# Side-chain swaps in a nanobody designed against RecX

The target was the regulatory protein RecX from Ligilactobacillus agilis, possibly just one domain of it.

Target sequence: MQGDARKGAIEEYAARQSAYARQEERVKTIKGLVKLNFTKEQIIDFLTQNLNLSQQEADNAYNQAMATA

The starting design was a nanobody (VHH) of 124 residues, and it had no well-defined position on the target.

Starting sequence: QVQLQESGGGLVQAGGSLRLSCTVSGRISSDGIMGWFRQAAGKGREFVAAMRWDSDLAYHTDSVKGRFTISKDSAKNTMYLQMNSLKPEDTAVYYCAHLSRYYDSSGYKTSFNWGQGTQVTVSS

Backbone model:
Amino acid sequence: MQGDARKGAIEEYAARQSAYARQEERVKTIKGLVKLNFTKEQIIDFLTQNLNLSQQEADNAYNQAMATA
Amino acid sequence: QVQLQESGGGLVQAGGSLRLSCTVSGRISSDGIMGWFRQAAGKGREFVAAMRWDSDLAYHTDSVKGRFTISKDSAKNTMYLQMNSLKPEDTAVYYCAHLSRYYDSSGYKTSFNWGQGTQVTVSS
Repeated sequence: MQGDARKGAIEEYAARQSAYARQEERVKTIKGLVKLNFTKEQIIDFLTQNLNLSQQEADNAYNQAMATA
Repeated sequence: QVQLQESGGGLVQAGGSLRLSCTVSGRISSDGIMGWFRQAAGKGREFVAAMRWDSDLAYHTDSVKGRFTISKDSAKNTMYLQMNSLKPEDTAVYYCAHLSRYYDSSGYKTSFNWGQGTQVTVSS
């Protein structure tokens, strides 16, 4: 069995990869909503009210999605 | 006061098909958008597909494009997700969702409503 320190490092890496995966899925969601003619306002409302992002986090996610279009 | 009811989930073998339905009670605004999200165990809710209610404009995420098709029957106030060529990684709770706009005392507001979810399990 791996030691506790090695197991902790593996768990930290997996958690970081899960956070990156969630961000990537947000970007895909935002791009899809844009293609369906959601306005920026509607998309920000979705992110803040339904995904519990702060206004700043929602702005950042939106800007990230638009930068990779 | 829009309520959403999903149905059609179940257990299916890999390669199989299911059709999900989402019936909407109440009035869907002409500029409303209906969609499907899914949530696998231990993961966040991910976008699958959506369409505008006032047209045939639809979008499918890349992971389901070609296998899943969103559609609607406006007369029945029902949205569908046809899922073909199912894979174990499609296993999730599937939620229908509705986005609309309305006015209240603070001005324009956006309403986003979820159904209760229907389980889809794809066995290998």

Every structure and every effect on binding described here came from computation, and none from experiment. Residues are numbered sequentially along each chain, without an antibody numbering scheme. Each variant was made from the best design so far, called the parent, and compared with it. Swaps were always in the binder, whose CDRs are the loops an antibody normally uses for recognition.

Variant 1 had aspartate in place of Tyr108 and alanine in place of Thr110, both in CDR3. With the parent's placement uncertain, neither old residue had known partners. The predicted call was essentially no change in binding. The variant's placement was just as uncertain, leaving no contacts to interpret, and the starting design remained the parent.

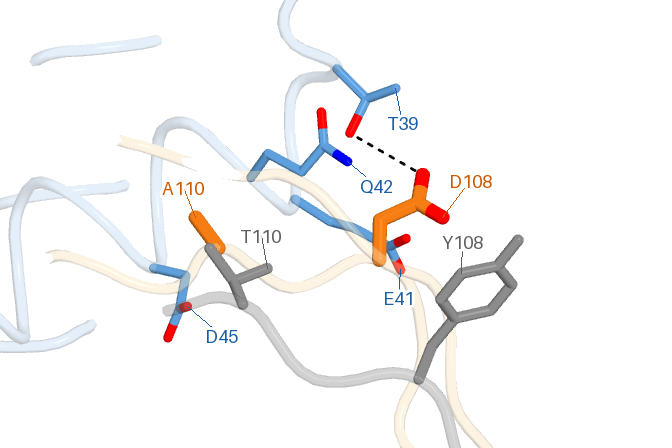
Aspartate for Tyr108 and alanine for Thr110, with the old binder laid onto the new pose, old side chains gray, new ones orange, and target Thr39, Glu41, Gln42 and Asp45 blue. Each close-up shows one of several predicted models, with close polar atoms joined by dashes; some don't hold up in repeat predictions, and the text doesn't count them.

Variant 2 had histidine in place of Arg52, in CDR2, and aspartate in place of Tyr108. Again the old residues had no assignable contacts. The model indicated improved binding, and a defined pose emerged. His52 hydrogen-bonded to the backbone of target Leu36. Asp108 hydrogen-bonded to target Thr39 and, through its backbone, to Glu41, and lay against Glu41 and Gln42 despite sharing the glutamate's charge. These bonds may have anchored both loops, though the credit could not be divided between the swaps. Both were carried forward.

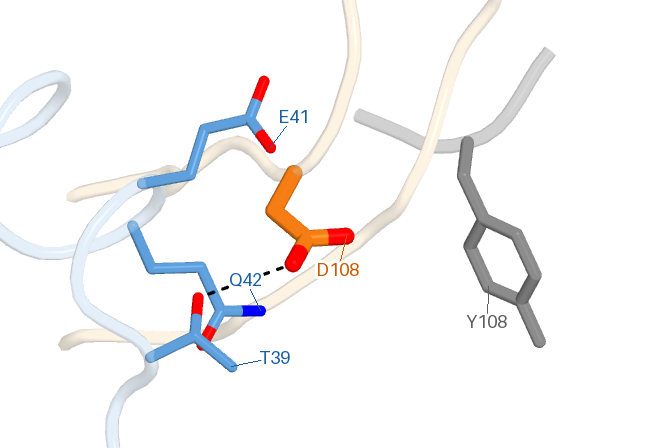
Aspartate for Tyr108 beside target Thr39, Glu41 and Gln42, with the old binder laid onto the new pose.

Variant 3 put isoleucine in place of both Leu99 and Lys109, in CDR3. The leucine had rested on target Phe38, and the lysine had formed a salt bridge with target Asp45. The predicted outcome for engagement of the target was a loss. No reliable pose remained. Removing the charge pair or moving the branch point of the side chain at 99 could have been responsible, and neither swap was kept.

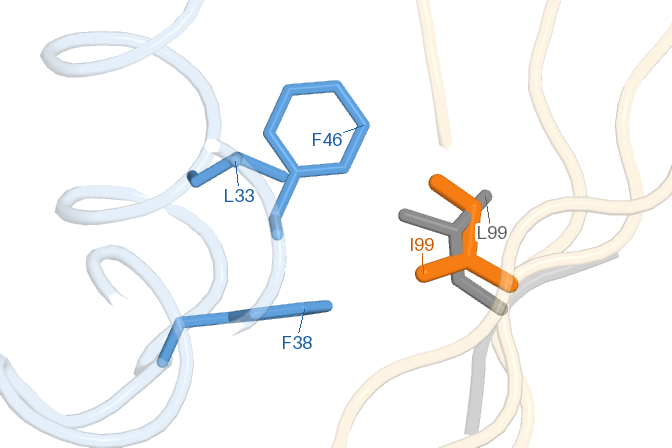
Isoleucine for Leu99, with target Leu33, Phe38 and Phe46.

Variant 4 had only isoleucine in place of Lys109, the residue that lay along target Asp45 and paired with its charge. In the modelled complex it bound less favorably than the parent, and its pose was again undefined. This swap was therefore enough for a setback, probably because a hydrocarbon side chain offers a carboxylate no partner. Lys109 stayed.

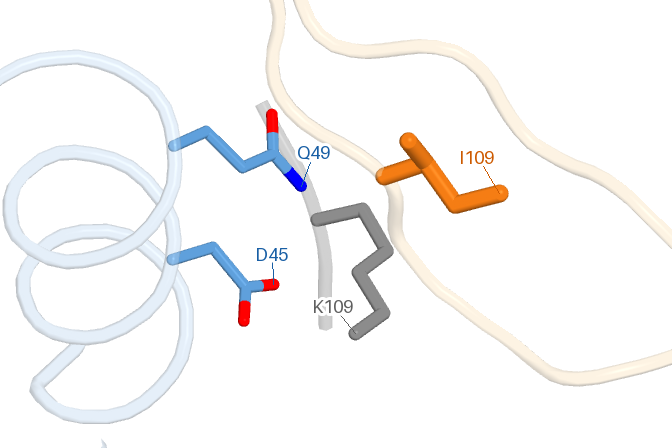
Isoleucine for Lys109, with target Asp45 and Gln49.

Variant 5 tried serine in place of Arg101, in CDR3. The arginine had hydrogen-bonded to the backbone of Asn37, in a target loop, and leaned on target Phe38 and Gln42. Binding dropped sharply, per the model, and the binder no longer settled in a clear position. Arginine can lay its long stem against neighbors while its tip donates hydrogen bonds, and serine was presumably too short to do both. The swap was dropped.

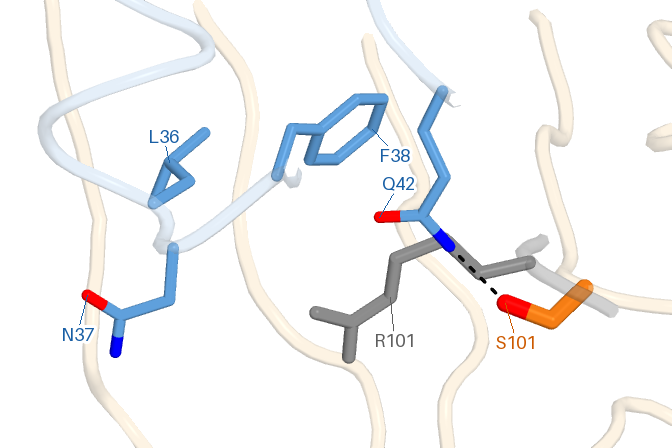
Serine for Arg101, with target Leu36, Asn37, Phe38 and Gln42.

Variant 6 had threonine in place of Phe112, a CDR3 residue that had rested against target Asn50. The predicted call was greatly enhanced binding. Thr112 hydrogen-bonded to Asn50 and packed against target Phe46. Binder Glu46 also reached target Lys28 and binder Trp114 reached Asn50, while binder Ile33 left target Leu36. A compact side chain with both a hydroxyl and a methyl group seemed to suit this half-polar, half-aromatic spot, perhaps letting the whole binder seat better. This became the parent.

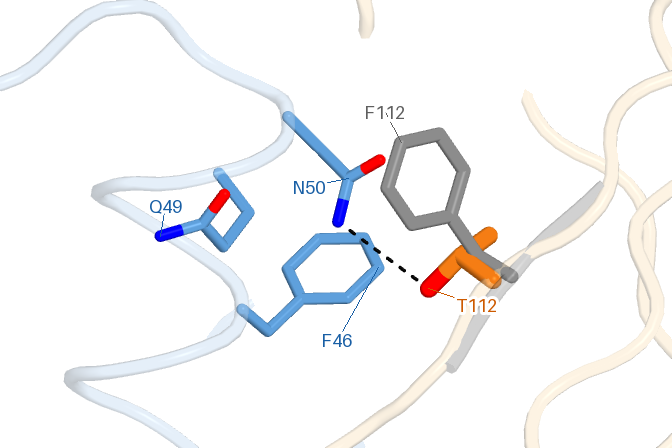
Threonine for Phe112, with target Phe46, Gln49 and Asn50.

Variant 7 had leucine in place of Met51, a CDR2 residue that only grazed target Leu36. The model indicated impaired binding. Leu51 made no lasting contact with the target, and binder Tyr59 lost its contact with Leu36. The branched side chain may have shifted CDR2, so that the effect came through a neighbor. Met51 was retained.

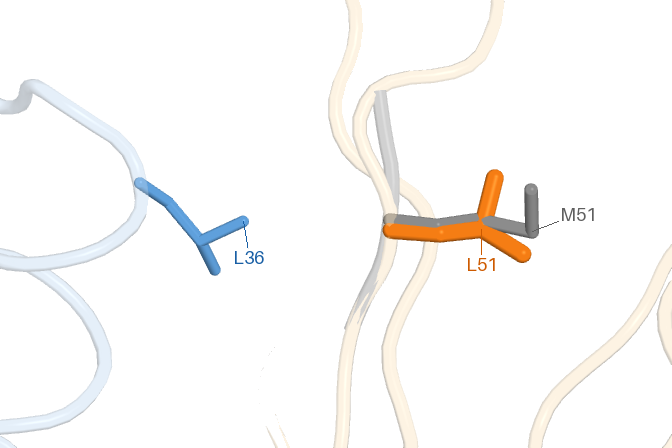
Leucine for Met51, with target Leu36.

Variant 8 combined asparagine in place of Asp108 with serine in place of Thr112. The aspartate had touched target Thr39, Glu41 and Gln42, and the threonine target Phe46 and Asn50. The predicted outcome for engagement was a large loss. Neither new residue held a persistent contact. Binder Leu99 also left target Phe38, and binder Phe47 lost its backbone hydrogen bond to target Thr29. Two conservative swaps had apparently loosened much of the interface, although neither could be blamed alone. Both were discarded.

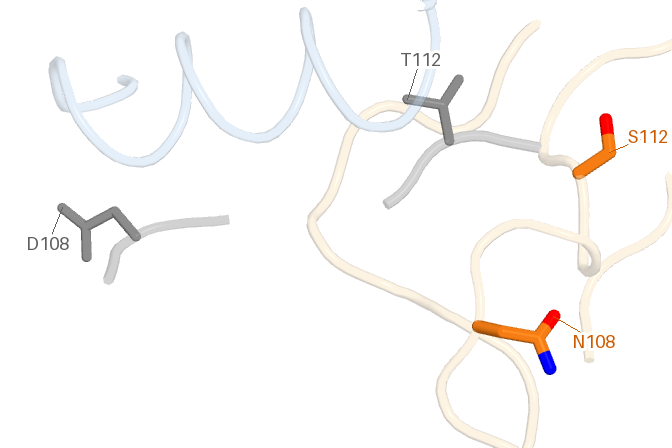
Asparagine for Asp108 and serine for Thr112, with the old binder laid onto the new pose and no target residue near enough to draw.

Variant 9 had aspartate in place of Thr112, whose partners were target Phe46 and Asn50. In the modelled complex it bound far less favorably than the parent, with no dependable pose. Aspartate is close to threonine in size, so the likelier trouble was a charged group, costly to strip of water, beside an aromatic ring. The parent stood.

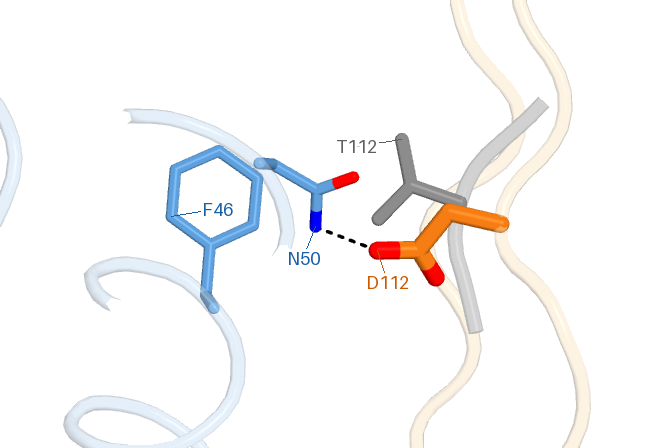
Aspartate for Thr112, with target Phe46 and Asn50.

Variant 10 tried arginine in place of Tyr103, a CDR3 residue with no regular contact on the target. Binding rose, per the model. Arg103 had no regular contact either, although binder Leu57, in CDR2, now lay against target Leu36. The contacts did not explain how the swap helped, and an indirect effect on loop shape was only a possibility. The variant became the parent.

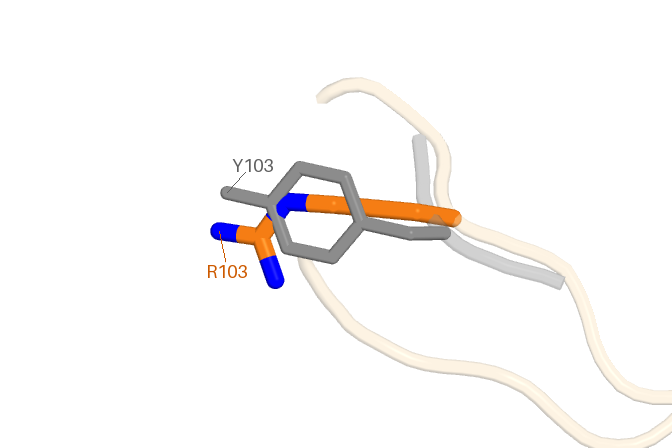
Arginine for Tyr103, with no target residue near enough to draw.

Variant 11 had glutamine in place of Thr112, which touched target Phe46 and Asn50 and hydrogen-bonded to the latter. The predicted call was greatly reduced binding. Gln112 nevertheless kept those contacts and added a hydrogen bond to target Gln49, as did the backbone of binder Thr110. Across the interface, binder Glu46 came away from target Lys28. The longer side chain may have altered how the binder sat, at a cost that the extra hydrogen bonds could not repay. It was not kept.

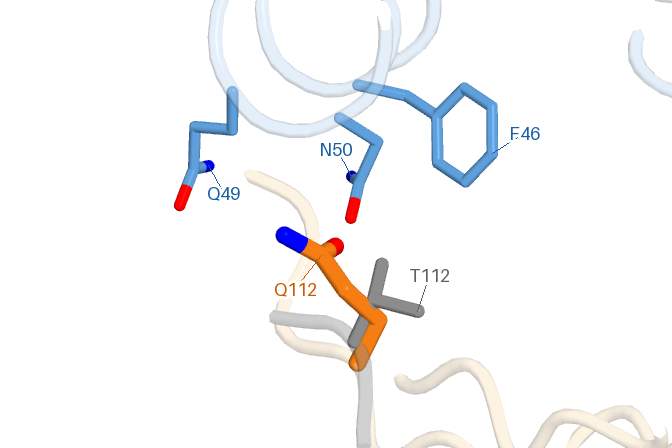
Glutamine for Thr112, with target Phe46, Gln49 and Asn50.

Variant 12 had aspartate in place of Tyr59, in CDR2. The tyrosine had covered Gly32, Lys35 and Leu36 on a target helix. The model indicated impaired binding. Asp59 still touched Lys35 and Leu36, but it missed Gly32 and formed no salt bridge with the lysine. Binder Lys65 also came close to the similarly charged Lys35. Glycine leaves a flat patch on a helix, which a ring probably covered better than a short acid could. Tyr59 stayed.

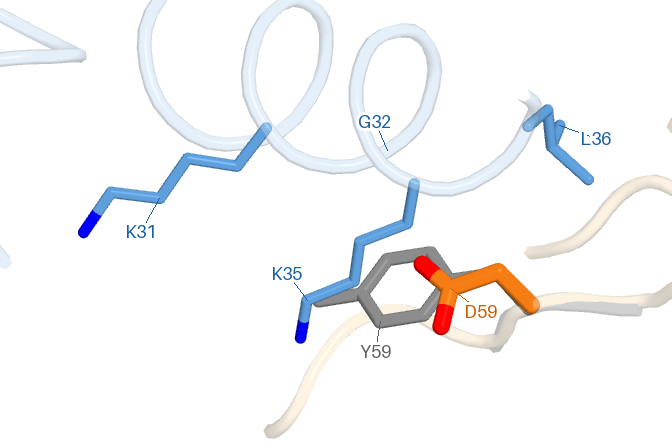
Aspartate for Tyr59, with target Lys31, Gly32, Lys35 and Leu36.

Variant 13 put tyrosine in place of Asp108, restoring the starting residue. The aspartate had lain against target Glu41 and Gln42, near the former's negative charge, with a backbone hydrogen bond to Glu41. The predicted outcome for engagement was a loss. Tyr108 kept the packing and the hydrogen bond and removed the like-charge pairing, so the contacts did not account for the result. The comparison did show that aspartate was preferred to tyrosine in this parent, and it was retained.

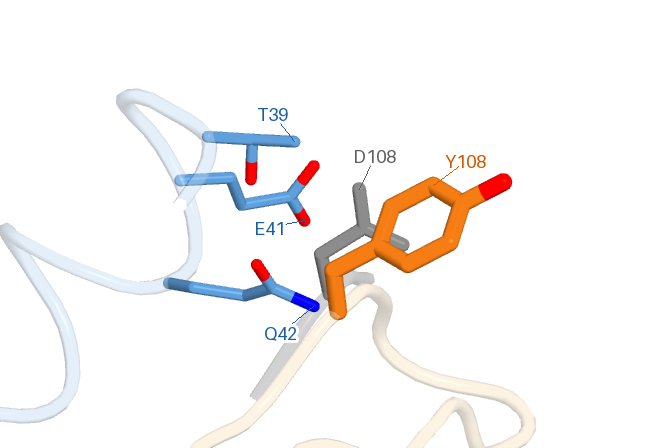
Tyrosine for Asp108, with target Thr39, Glu41 and Gln42.

Variant 14 had alanine in place of Leu99 and tyrosine in place of Arg101. The leucine had spanned target Phe38 and Phe46, and the arginine had touched target Phe38, Gln42 and the backbone of Asn37. In the modelled complex the variant bound far less favorably than the parent, and its position became uncertain. Alanine offers little hydrophobic surface and tyrosine lacks arginine's flexible reach, so either could have weakened the hold around Phe38. Neither was kept.

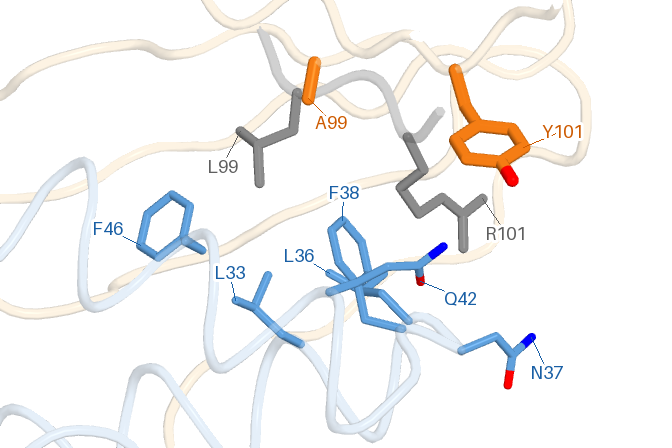
Tyrosine for Arg101 and alanine for Leu99, with the variant laid onto the earlier design's pose beside target Leu33, Leu36, Asn37, Phe38, Gln42 and Phe46.

Variant 15 tried arginine in place of His52 and tryptophan in place of Tyr59. The histidine had packed against target Leu36 and hydrogen-bonded to its backbone, while the tyrosine covered target Gly32, Lys35 and Leu36. Binding dropped steeply, per the model. Trp59 covered the same residues, but Arg52 merely brushed target Leu36 and Asn37, without the hydrogen bond. Binder Ile33 and Phe47 gained contacts with target Leu36 and Leu33 respectively, while binder Glu46 left target Glu25 and Lys28. The missing bond was a plausible cause, but the bulkier ring could also have displaced the binder. Both swaps were dropped.

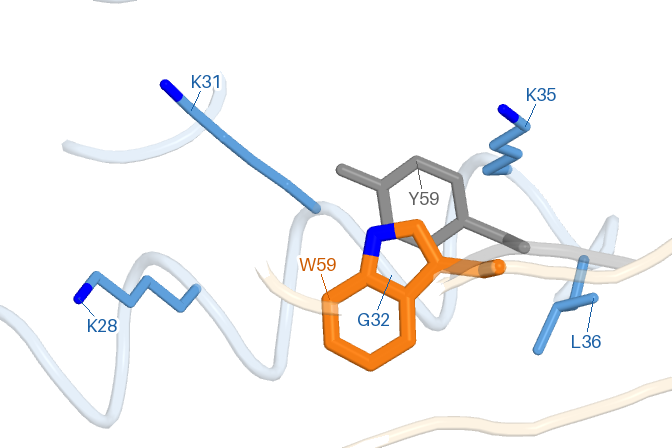
Tryptophan for Tyr59, with target Lys28, Lys31, Gly32, Lys35 and Leu36.

Variant 16 had leucine in place of Thr112, which sat against target Phe46 and hydrogen-bonded to Asn50. The predicted call was greatly reduced binding. Leu112 touched both but could bond to Asn50 only through its backbone. In the framework, binder Phe37 moved from target Phe46 to Thr29, binder Glu46 left target Lys28, and binder Phe47 lost its hydrogen bond to Thr29. Like glutamine and the original phenylalanine, leucine was probably too large for this spot. The parent stood.

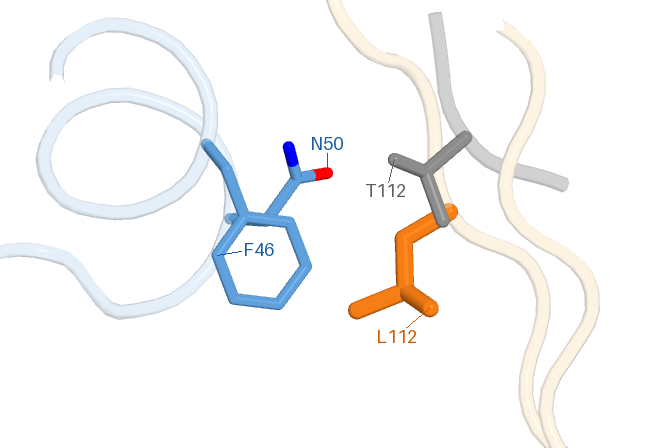
Leucine for Thr112, with target Phe46 and Asn50.

Variant 17 had glycine in place of Arg101 and valine in place of Thr110. The arginine had engaged target Asn37, Phe38 and Gln42. The threonine had touched target Phe46, hydrogen-bonded to the backbone of Gln42 and bonded through its own backbone to Asp45. The model indicated severely impaired binding. Gly101 made just a backbone hydrogen bond to Gln42, and Val110 only skimmed Asp45 and Gln49. Binder Tyr102 moved onto Phe38 and Gln42, while binder Glu46 and Leu57 lost target Lys28 and Leu36 respectively. Losing arginine's reach, threonine's hydroxyl or both could explain the result, and neither swap was kept.

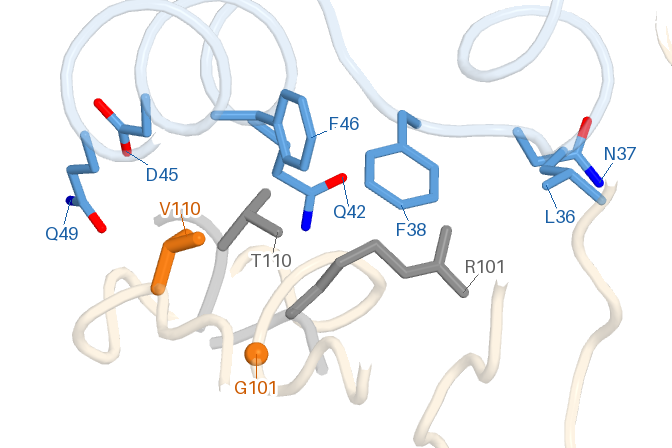
Valine for Thr110 and glycine for Arg101, with target Leu36, Asn37, Phe38, Gln42, Asp45, Phe46 and Gln49.

The best design overall was variant 10, with histidine in place of Arg52, arginine in place of Tyr103, aspartate in place of Tyr108 and threonine in place of Phe112. It had a well-defined modelled interface and was predicted to bind far better than the starting design.

Final sequence: QVQLQESGGGLVQAGGSLRLSCTVSGRISSDGIMGWFRQAAGKGREFVAAMHWDSDLAYHTDSVKGRFTISKDSAKNTMYLQMNSLKPEDTAVYYCAHLSRYRDSSGDKTSTNWGQGTQVTVSS

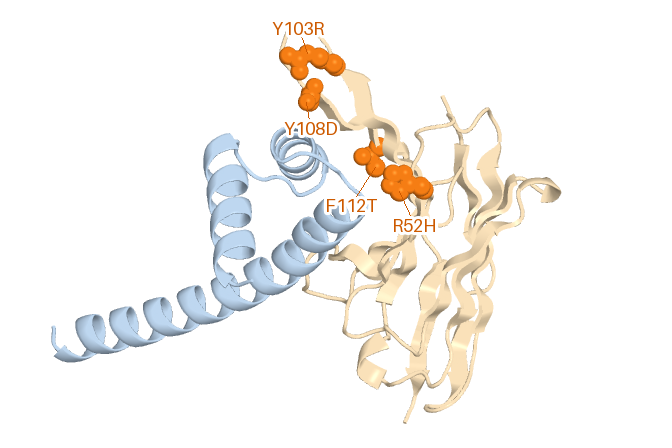
The whole final complex, with the target pale blue, the binder pale orange and the side chains that differ from the start as orange spheres.

Overall, the predictions favored a binder that covered two target helices and the loop between them. On the helix running through target Glu41 to Asn50, the clearest preference was for a small, neutral, hydrogen-bonding side chain at binder position 112. Threonine there met Phe46 and Asn50 alongside binder Trp114, and larger or acidic residues fared far worse. The predictions also favored positively charged Lys109 opposite target Asp45, aspartate over tyrosine at 108, and long Arg101 reaching past target Phe38 to the backbone of Asn37. Hydrophobic Leu99 and hydroxyl-bearing Thr110 fitted their surroundings, although neither was tested alone.

On the other helix, the favored design placed aromatic Tyr59 over target Gly32, Lys35 and Leu36, with His52 bonding to the Leu36 backbone, though His52 was never tested alone either. The framework took part too, with binder Phe47 against target Thr29, Gly32 and Leu36, and binder Glu46 in a salt bridge with target Lys28. Met51 and Arg103 were preferred despite little or no direct contact. The predictions argued against shortening residue 101, removing the charge at 109, putting an acid at 59 or 112, and adding bulk at 112, even where it brought new hydrogen bonds.